Nanobody replacement trials against an anti-sigma factor antagonist

Target, an anti-sigma factor antagonist from Myxococcales: MDVQFEQNGGALVVTPRFKRLDAQAAATFRTAVGERVSGARLVVVSLAQVTFIDSSGLAALISVLKRIPAGGQLRLAHANSSVLSLLTLTRLDKVLPSFDTVDKALAG

Starting nanobody, with sequential numbering as for the target: QVQLVESGGGLVQPGGSLRLSCAASGSIKGFFAVGWYRQAPGEQRESVASMFFDILPFYADSVKGRFTISRDNAKNTVALQMNSLKPEDTAVYYCHAMLFRYQDVYQYWGQGTQVTVSS

The predicted pose of the binder on its target:
């Protein structure tokens, strides 16, 4: 699984380069990203290439959030309408704030 | 299919404590979220506390530091410890759970238990 990382000041920008954050991708994503977030105060996950997320993908995002030091945040960028609907239906939209772009997610 | 039953509500003075419990008729192991909502008369039902994926507790700002959610998978229960209770905490409290099945989200609600904070 291909995941791109970019340091932007005190924030870490994470860009999965695959279409599906599902059971096949979730464990690798969690491991790769989890190793990188322990020192971050803000993590932005860009979902620009991601068209589908299931319960395994949501659990992976929550697992990554848990590894961010206390007081830090995980924010989403570029989520499509299907993913946004899932976040609302699962009540995770307040736990994983979503923004139109990476720049907006970085600004808060 | 799955039934949720709340207990532990009652009348308590301001500053007091209560512990709510929710018993599930089936296993809650497969539920990705379990938690508590509340509704005061004339108000909308609001989230109080949730446990997502047995990993992440989430609390409404109004209850942070005073309420603690816990989950006991062996006993199939979810509990809400409520400390430093205030009159504005008066509401019917509902156990709530969410399940993924076939790419759909299903919600389950208990019948509610009354919590009244009054002197």
């Amino acid at each position: 699984m291909d995941v791109q990382f970019e340091q932007n000041g005190g924030a870490l920008v994470v860009t999965p380069r695959f279409k599906r954050l599902d059971a096949q991708a979730a464990a690798t994503f969690r491991t790769a990203v989890g190793e990188r977030v322990s020192g971050a105060r803000l993590v932005v996950v860009s979902l620009a290439q991601v068209t589908f997320i299931d319960s395994s993908g949501l659990a992976a995002l929550i697992s990554v959030l848990k590894r961010i030091p206390a007081g830090g945040q995980l924010r989403l960028a570029h989520a499509n309408s299907s993913v946004l609907s899932l976040l609302t239906l699962t009540r995770l939209d307040k736990v994983l704030p979503s923004f139109d772009t990476v720049d907006k997610a970085l600004a808060g | 299919q799955v039934q949720l039953v709340e207990s532990g509500g009652g009348l308590v003075q301001p500053g007091g404590s209560l512990r709510l419990s929710c018993a599930a008729s089936g296993s809650i192991k497969g539920f990705f979220a379990v938690g508590w909502y509340r509704q005061a008369p004339g108000e909308q039902r609001e989230s109080v506390a949730s446990m997502f994926f047995d990993i992440l507790p989430f609390y409404a700002d109004s209850v942070k530091g005073r309420f603690t959610i816990s989950r006991d998978n062996a006993k199939n229960t979810v509990a809400l410890q409520m400390n430093s209770l205030k009159p504005e905490d008066t509401a019917v409290y509902y156990c709530h759970a969410m399940l993924f099945r076939y790419q759909d989200v299903y919600q389950y609600w208990g019948q509610g238990t009354q919590v009244t904070v009054s002197s």

All structures and binding effects here are computed estimates that still need confirming by experiment.

Trial 1. p.Phe58Ile + p.Tyr102Ser — predicted call: better than the start. In the binder's CDR2, Phe58 rests on target Val95, which the smaller Ile58 only grazes. CDR3 position 102 makes no lasting contact either way, and framework Tyr37 stops packing against target Arg91. These contacts do not explain the gain. The variant becomes the incumbent.

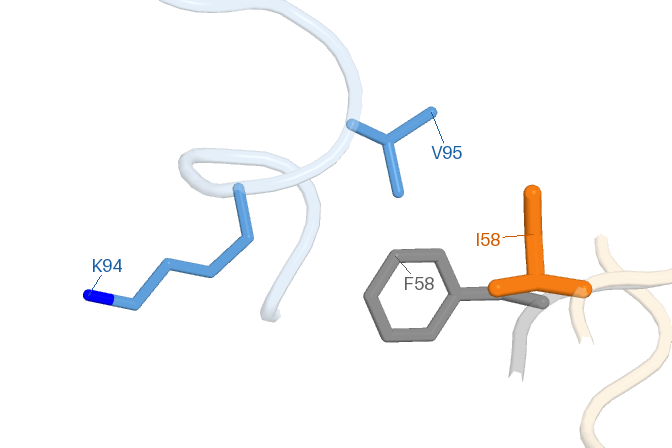
Binder p.Phe58Ile beside target Lys94 and Val95, with the old side chain gray, the new one orange and target residues blue. These views use one predicted model apiece and draw its polar contacts as dashes; the text follows the consensus of the predictions, so the two can differ.

Trial 2. Applied to the incumbent, p.Phe52Ser + p.Phe53Tyr strongly disfavors predicted binding. These CDR2 rings cover a nonpolar helical surface, Phe52 on target Leu92 and Phe53 on target Leu58, Ala59 and Ile62. The variant has no reliable pose. Losing one ring and adding a hydroxyl to the other probably suits this greasy patch poorly.

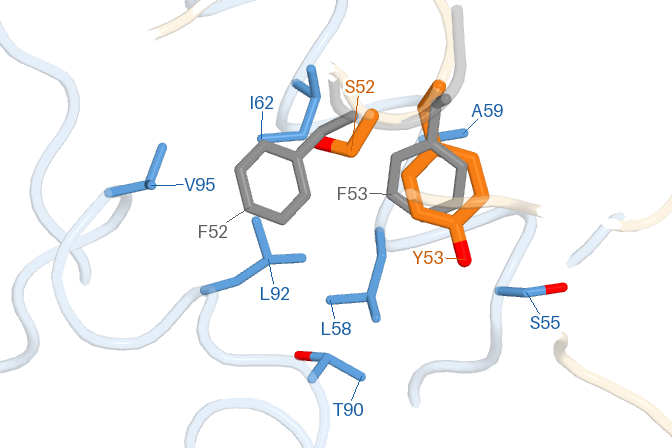
Binder p.Phe52Ser + p.Phe53Tyr laid onto the earlier pose, near target Leu58, Ala59, Ile62 and Leu92.

Trial 3. With p.Asp54Leu + p.Phe100Leu, the modelled association seems to deteriorate sharply. Binder position 54, in CDR2, has no stable contact before or after. In CDR3, Leu100 keeps the phenylalanine's partners, target Ser55 and Leu86, and adds target Asp54, while binder Ile55 leaves target Lys66. Leucine may fill the site less well than a flat ring, but either replacement could be responsible.

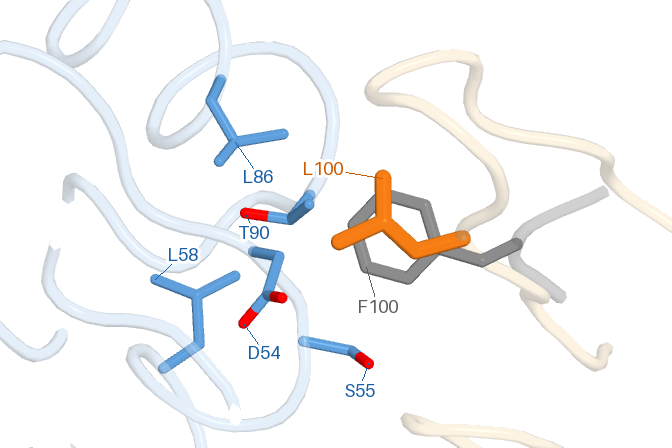
Binder p.Phe100Leu among target Asp54, Ser55, Leu58, Leu86 and Thr90.

Trial 4. For p.Ala33Leu + p.Asp54Leu, the computed binding call is much weakened relative to the incumbent. Neither binder Ala33, in CDR1, nor binder Asp54 steadily touches the target, yet the variant cannot be placed with confidence. The leucines might disturb the binder's own loops.

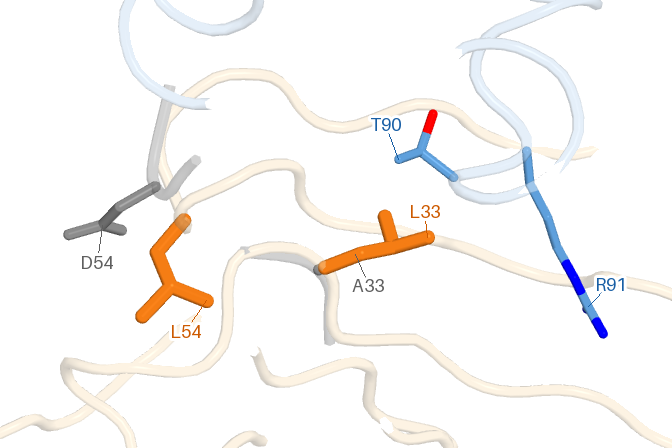
Binder p.Ala33Leu + p.Asp54Leu laid onto the earlier pose, with target Thr90 and Arg91.

Trial 5. Introducing p.Phe52Leu + p.Met98Leu into the binder raises its predicted affinity. The pose shifts. Leu52 keeps target Leu92 and adds Ile62 and Thr90, while CDR3 position 98 moves from target Arg91 to Leu89 and Thr90. Binder Phe32, in CDR1, gains target Ser55, Leu58 and Leu86. The hydrogen bond from binder Tyr37 to target Arg91 goes, as does packing of binder Ile55 on target Lys66 and binder Val105 on target Leu89. Closer nonpolar fit plausibly outweighs these losses. Both leucines join the incumbent.

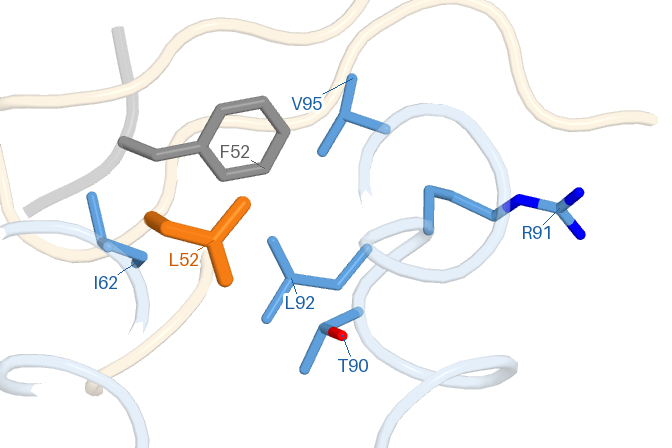
Binder p.Phe52Leu with target Ile62, Thr90, Arg91, Leu92 and Val95.

Trial 6. p.Ala33Leu + p.Asp54Leu + p.Leu99Arg — predicted call: far worse. Binder Ala33 now brushes target Thr90, while binder Asp54 and CDR3 Leu99 have no steady partner. No dependable pose emerges. Leu33 could crowd Thr90, although the same first two replacements also fare badly in trial 4, without that contact.

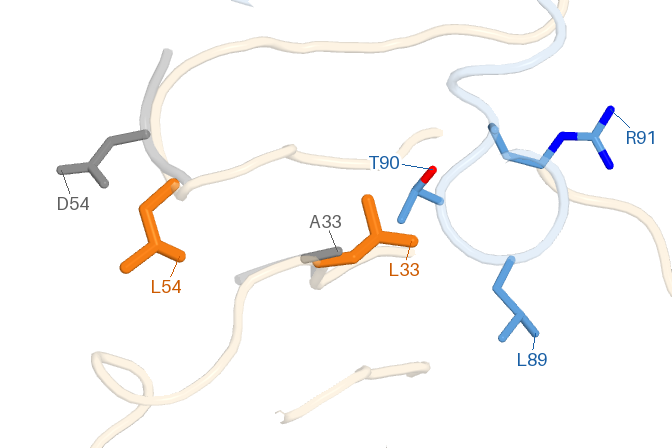
Binder p.Ala33Leu + p.Asp54Leu laid onto the earlier pose, near target Leu89, Thr90 and Arg91.

Trial 7. Applied to the present incumbent, p.Asp54Leu + p.Phe100Leu heavily disfavors modelled binding. Binder Phe100 now lies against target Phe52, Asp54, Ser55 and Leu86, and the variant has no trustworthy pose. The ring may be an anchor, but every variant with binder Leu54 has also lost, so the effects remain entangled.

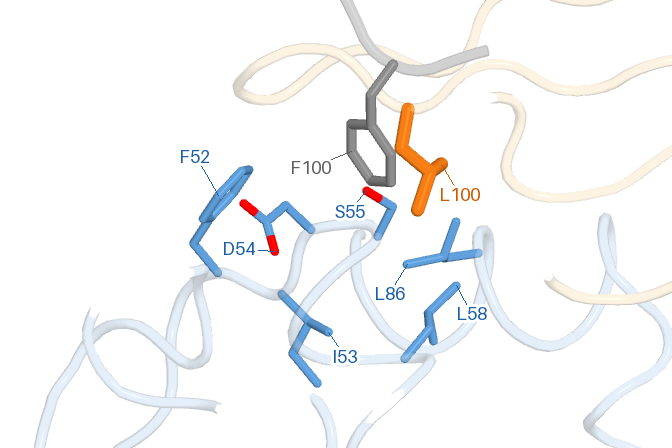
Binder p.Phe100Leu laid onto the earlier pose, near target Phe52, Asp54, Ser55 and Leu86.

Trial 8. With p.Leu52Ile + p.Leu56His + p.Gln107Ser, the predicted association seems to deteriorate greatly. The binder docks differently. Ile52 keeps target Thr90 but trades Ile62 and Leu92 for Ser55. CDR2 position 56 moves from target Ile62 to Leu89, and CDR3 position 107 loses Leu89. Branching nearer the backbone at 52 and a polar ring at 56 may both fit poorly around target Ile62.

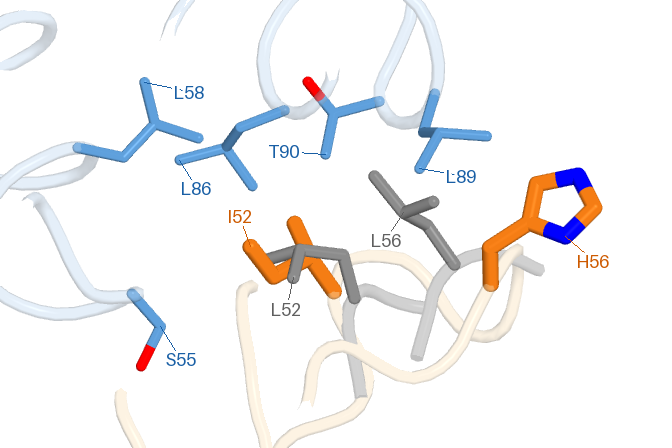
Binder p.Leu52Ile + p.Leu56His with target Ser55, Leu89 and Thr90, the old binder laid onto the new pose.

Trial 9. For p.Leu52Tyr + p.Phe100Leu + p.Gln103Arg, the computed binding call is greatly weakened. The pose changes, and Tyr52 merely skims target Thr90, giving up Ile62 and Leu92. Leu100 has no steady contact, and CDR3 Arg103 loses the glutamine's packing on target Phe52. Tyrosine may be too bulky and polar for the space leucine fills, though all three positions lose their hold.

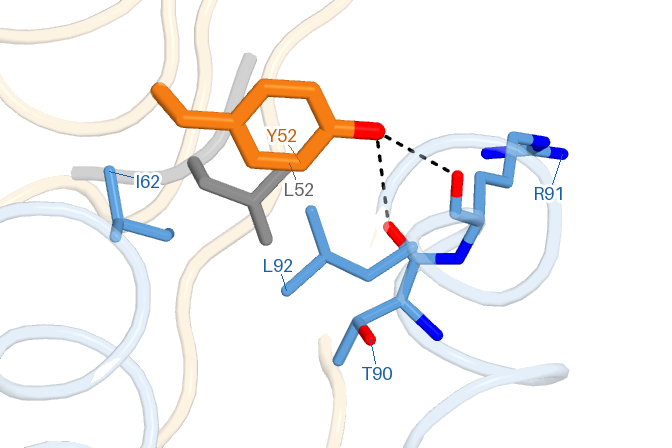
Binder p.Leu52Tyr with target Ile62, Thr90, Arg91 and Leu92.

Trial 10. Introducing p.Ile55Gln + p.Leu98Thr into the binder sharply lowers its predicted affinity. In the incumbent, Ile55 rests on target Ile62 and hydrogen-bonds through its backbone to target Lys66, while Leu98 covers target Leu89 and Thr90. The variant's placement is uncertain. Both replacements remove nonpolar surface, and threonine may be too short to reach leucine's partners.

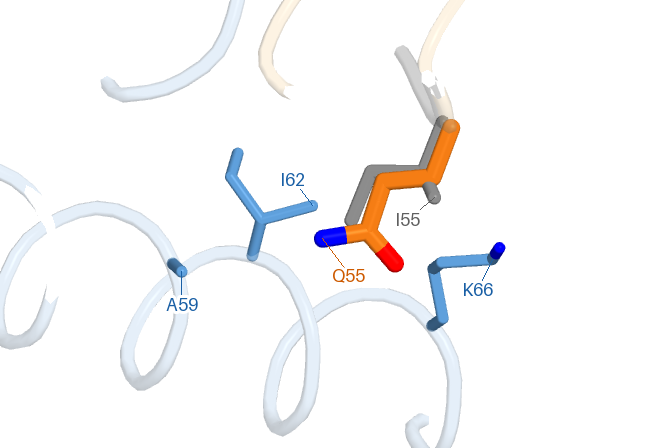
Binder p.Ile55Gln with target Ala59, Ile62 and Lys66.

Trial 11. p.Phe100Leu + p.Gln103Ser — predicted call: far worse. Leu100 holds target Ser55 and Leu86 but drops target Phe52 and Asp54, and Ser103 also lets go of target Phe52. Binder Phe32 loses target Ser55 and Leu86, and framework Ser47 loses target Arg91, though binder Ile55 regains packing on target Lys66. With binder Asp54 intact here, the loss suggests that CDR3 needs its larger side chains.

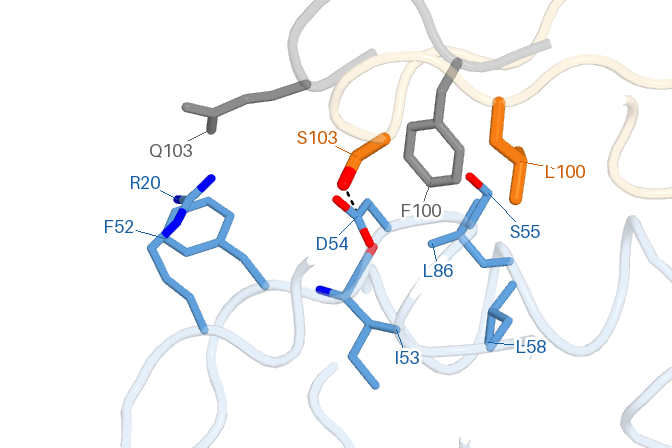
Binder p.Phe100Leu + p.Gln103Ser near target Phe52, Asp54, Ser55 and Leu86.

Trial 12. Applied to the incumbent, p.Ser50Gly + p.Val105Thr strongly disfavors computed binding. CDR2 Ser50 hydrogen-bonds to the target Thr90 backbone and lies against Arg91, which glycine scarcely reaches. CDR3 position 105 stays marginal. Binder Tyr37 and Ser47 gain contacts with target Arg91, but binder Ile55 loses target Ile62 and Lys66, and binder Gln103 loses target Phe52. Glycine's flexibility may loosen CDR2.

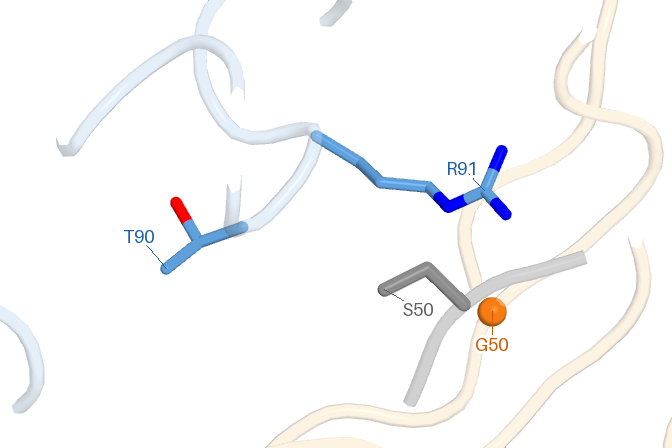
Binder p.Ser50Gly beside target Thr90 and Arg91.

Trial 13. With p.Phe53Leu + p.Phe100Tyr, the modelled association seems to deteriorate. Leu53 keeps target Ala59 and Ile62 but loses Ser55 and Leu58. Tyr100 exchanges target Phe52 for Leu58 and adds a backbone hydrogen bond with target Ser55. Binder Val105 gains target Leu89, while binder Phe32 loses target Leu86 and binder Ser50 loses target Thr90 and Arg91. The decline is milder than in variants with Leu100, perhaps because a ring remains.

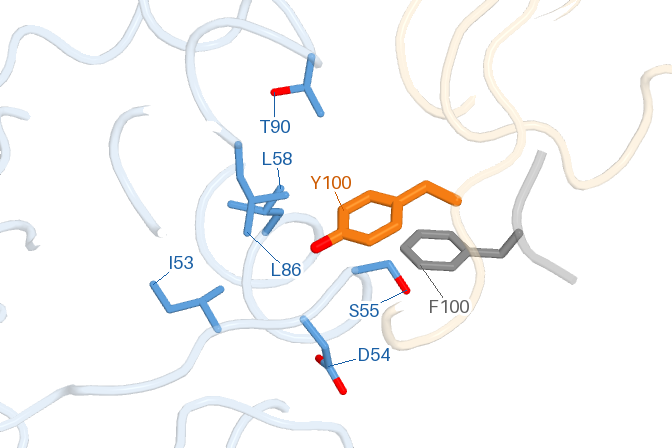
Binder p.Phe100Tyr with target Asp54, Ser55, Leu58 and Leu86, the old binder laid onto the new pose.

Trial 14. For p.Phe32Tyr + p.Phe100Ser, the predicted binding call is severely weakened. The incumbent's rings share target Ser55 and Leu86, with Phe32 also covering target Leu58 and Thr90. The variant finds no convincing pose. Removing one ring and making the other more polar probably breaks up this hydrophobic cluster.

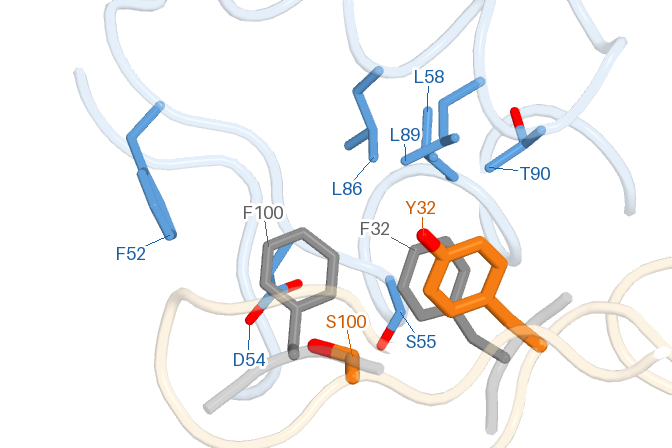
Binder p.Phe32Tyr + p.Phe100Ser near target Ser55, Leu58, Leu86 and Thr90.

Trial 15. Introducing p.Phe53Val + p.Ile55Asp + p.Val105Ser into the binder raises its predicted affinity. All three new residues touch only lightly: Val53 at target Ala59 and Ile62, Asp55 at target Lys66, and Ser105 at target Leu89. Binder Phe32 trades target Leu86 for Leu92, Phe100 gains target Leu89, and the backbone hydrogen bond to target Lys66 passes from binder position 55 to Asp54. Binder Ser50 loses target Thr90 and Arg91. Less bulk may let the remaining rings settle, and aspartate may complement the lysine's charge, but no replacement is isolated. All three enter the incumbent.

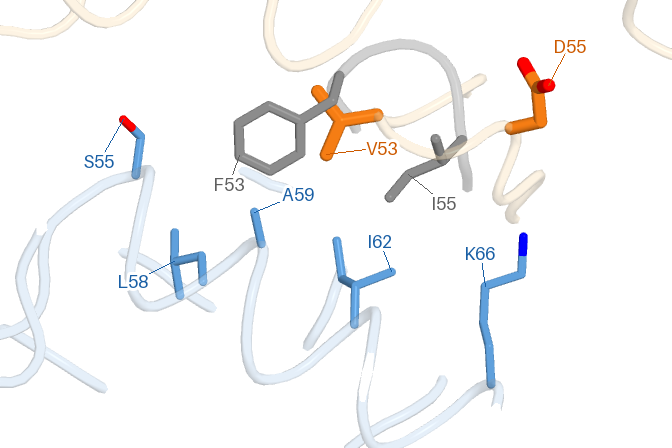
Binder p.Phe53Val + p.Ile55Asp near target Ala59, Ile62 and Lys66.

Trial 16. p.Asp55Ile + p.Leu56Tyr — predicted call: far worse. Ile55 takes back the backbone hydrogen bond to target Lys66 from binder Asp54. Tyr56 extends beyond target Ile62 to Leu65, Lys66 and Val95, and binder Val53 settles on target Ile62. However, binder Phe32 and Ile58 both lose target Leu92. The larger ring may gain contact at the edge at the center's expense, and losing the negative charge could also matter.

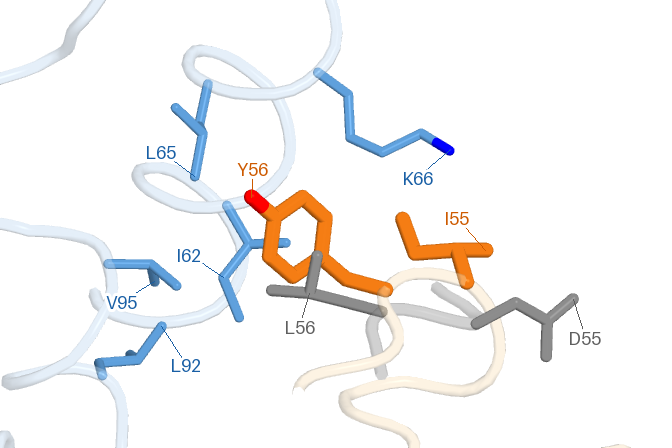
Binder p.Asp55Ile + p.Leu56Tyr with target Ile62, Leu65, Lys66, Leu92 and Val95.

The best design is the incumbent from trial 15, which also carries the replacements of trials 1 and 5. It is predicted to bind far better than the start, with a confidently modelled interface.

Final sequence: QVQLVESGGGLVQPGGSLRLSCAASGSIKGFFAVGWYRQAPGEQRESVASMLVDDLPIYADSVKGRFTISRDNAKNTVALQMNSLKPEDTAVYYCHALLFRSQDSYQYWGQGTQVTVSS

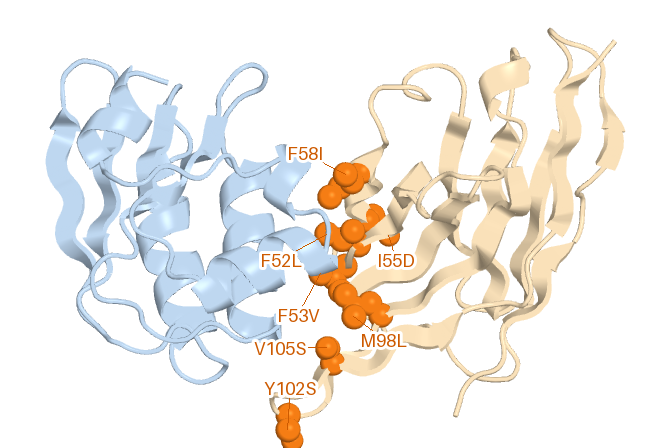
The final complex, with the target pale blue, the binder pale orange and side chains that differ from the start as orange spheres.

The predictions favor hydrophobic cover of the target's helical surface. Phenylalanine suits binder positions 32 and 100: both meet target Ser55, Leu58 and Thr90, with Phe32 also on Leu92 and Phe100 on Leu86 and Leu89. Medium aliphatic side chains surround them: binder Leu52 on target Ile62 and Leu92, Leu56 on Ile62, Leu98 on Leu89 and Thr90, and Ile58 on Arg91, Leu92, Lys94 and Val95. Polar residues suit the edges, where binder Ser47 meets target Arg91, Gln103 meets target Phe52, and the backbone of binder Asp54 bonds to target Lys66. Small side chains at binder positions 53, 55 and 105 are favored as a set.

The predictions disfavor variants that replace binder Phe100, put leucine at 33 or 54, glycine at 50 or threonine at 98, or bring polar rings to 32, 52, 53 or 56. Each of these comes paired with other replacements, so the individual warnings are inferences. Fit on the central nonpolar patch appears to matter more than added contact around it.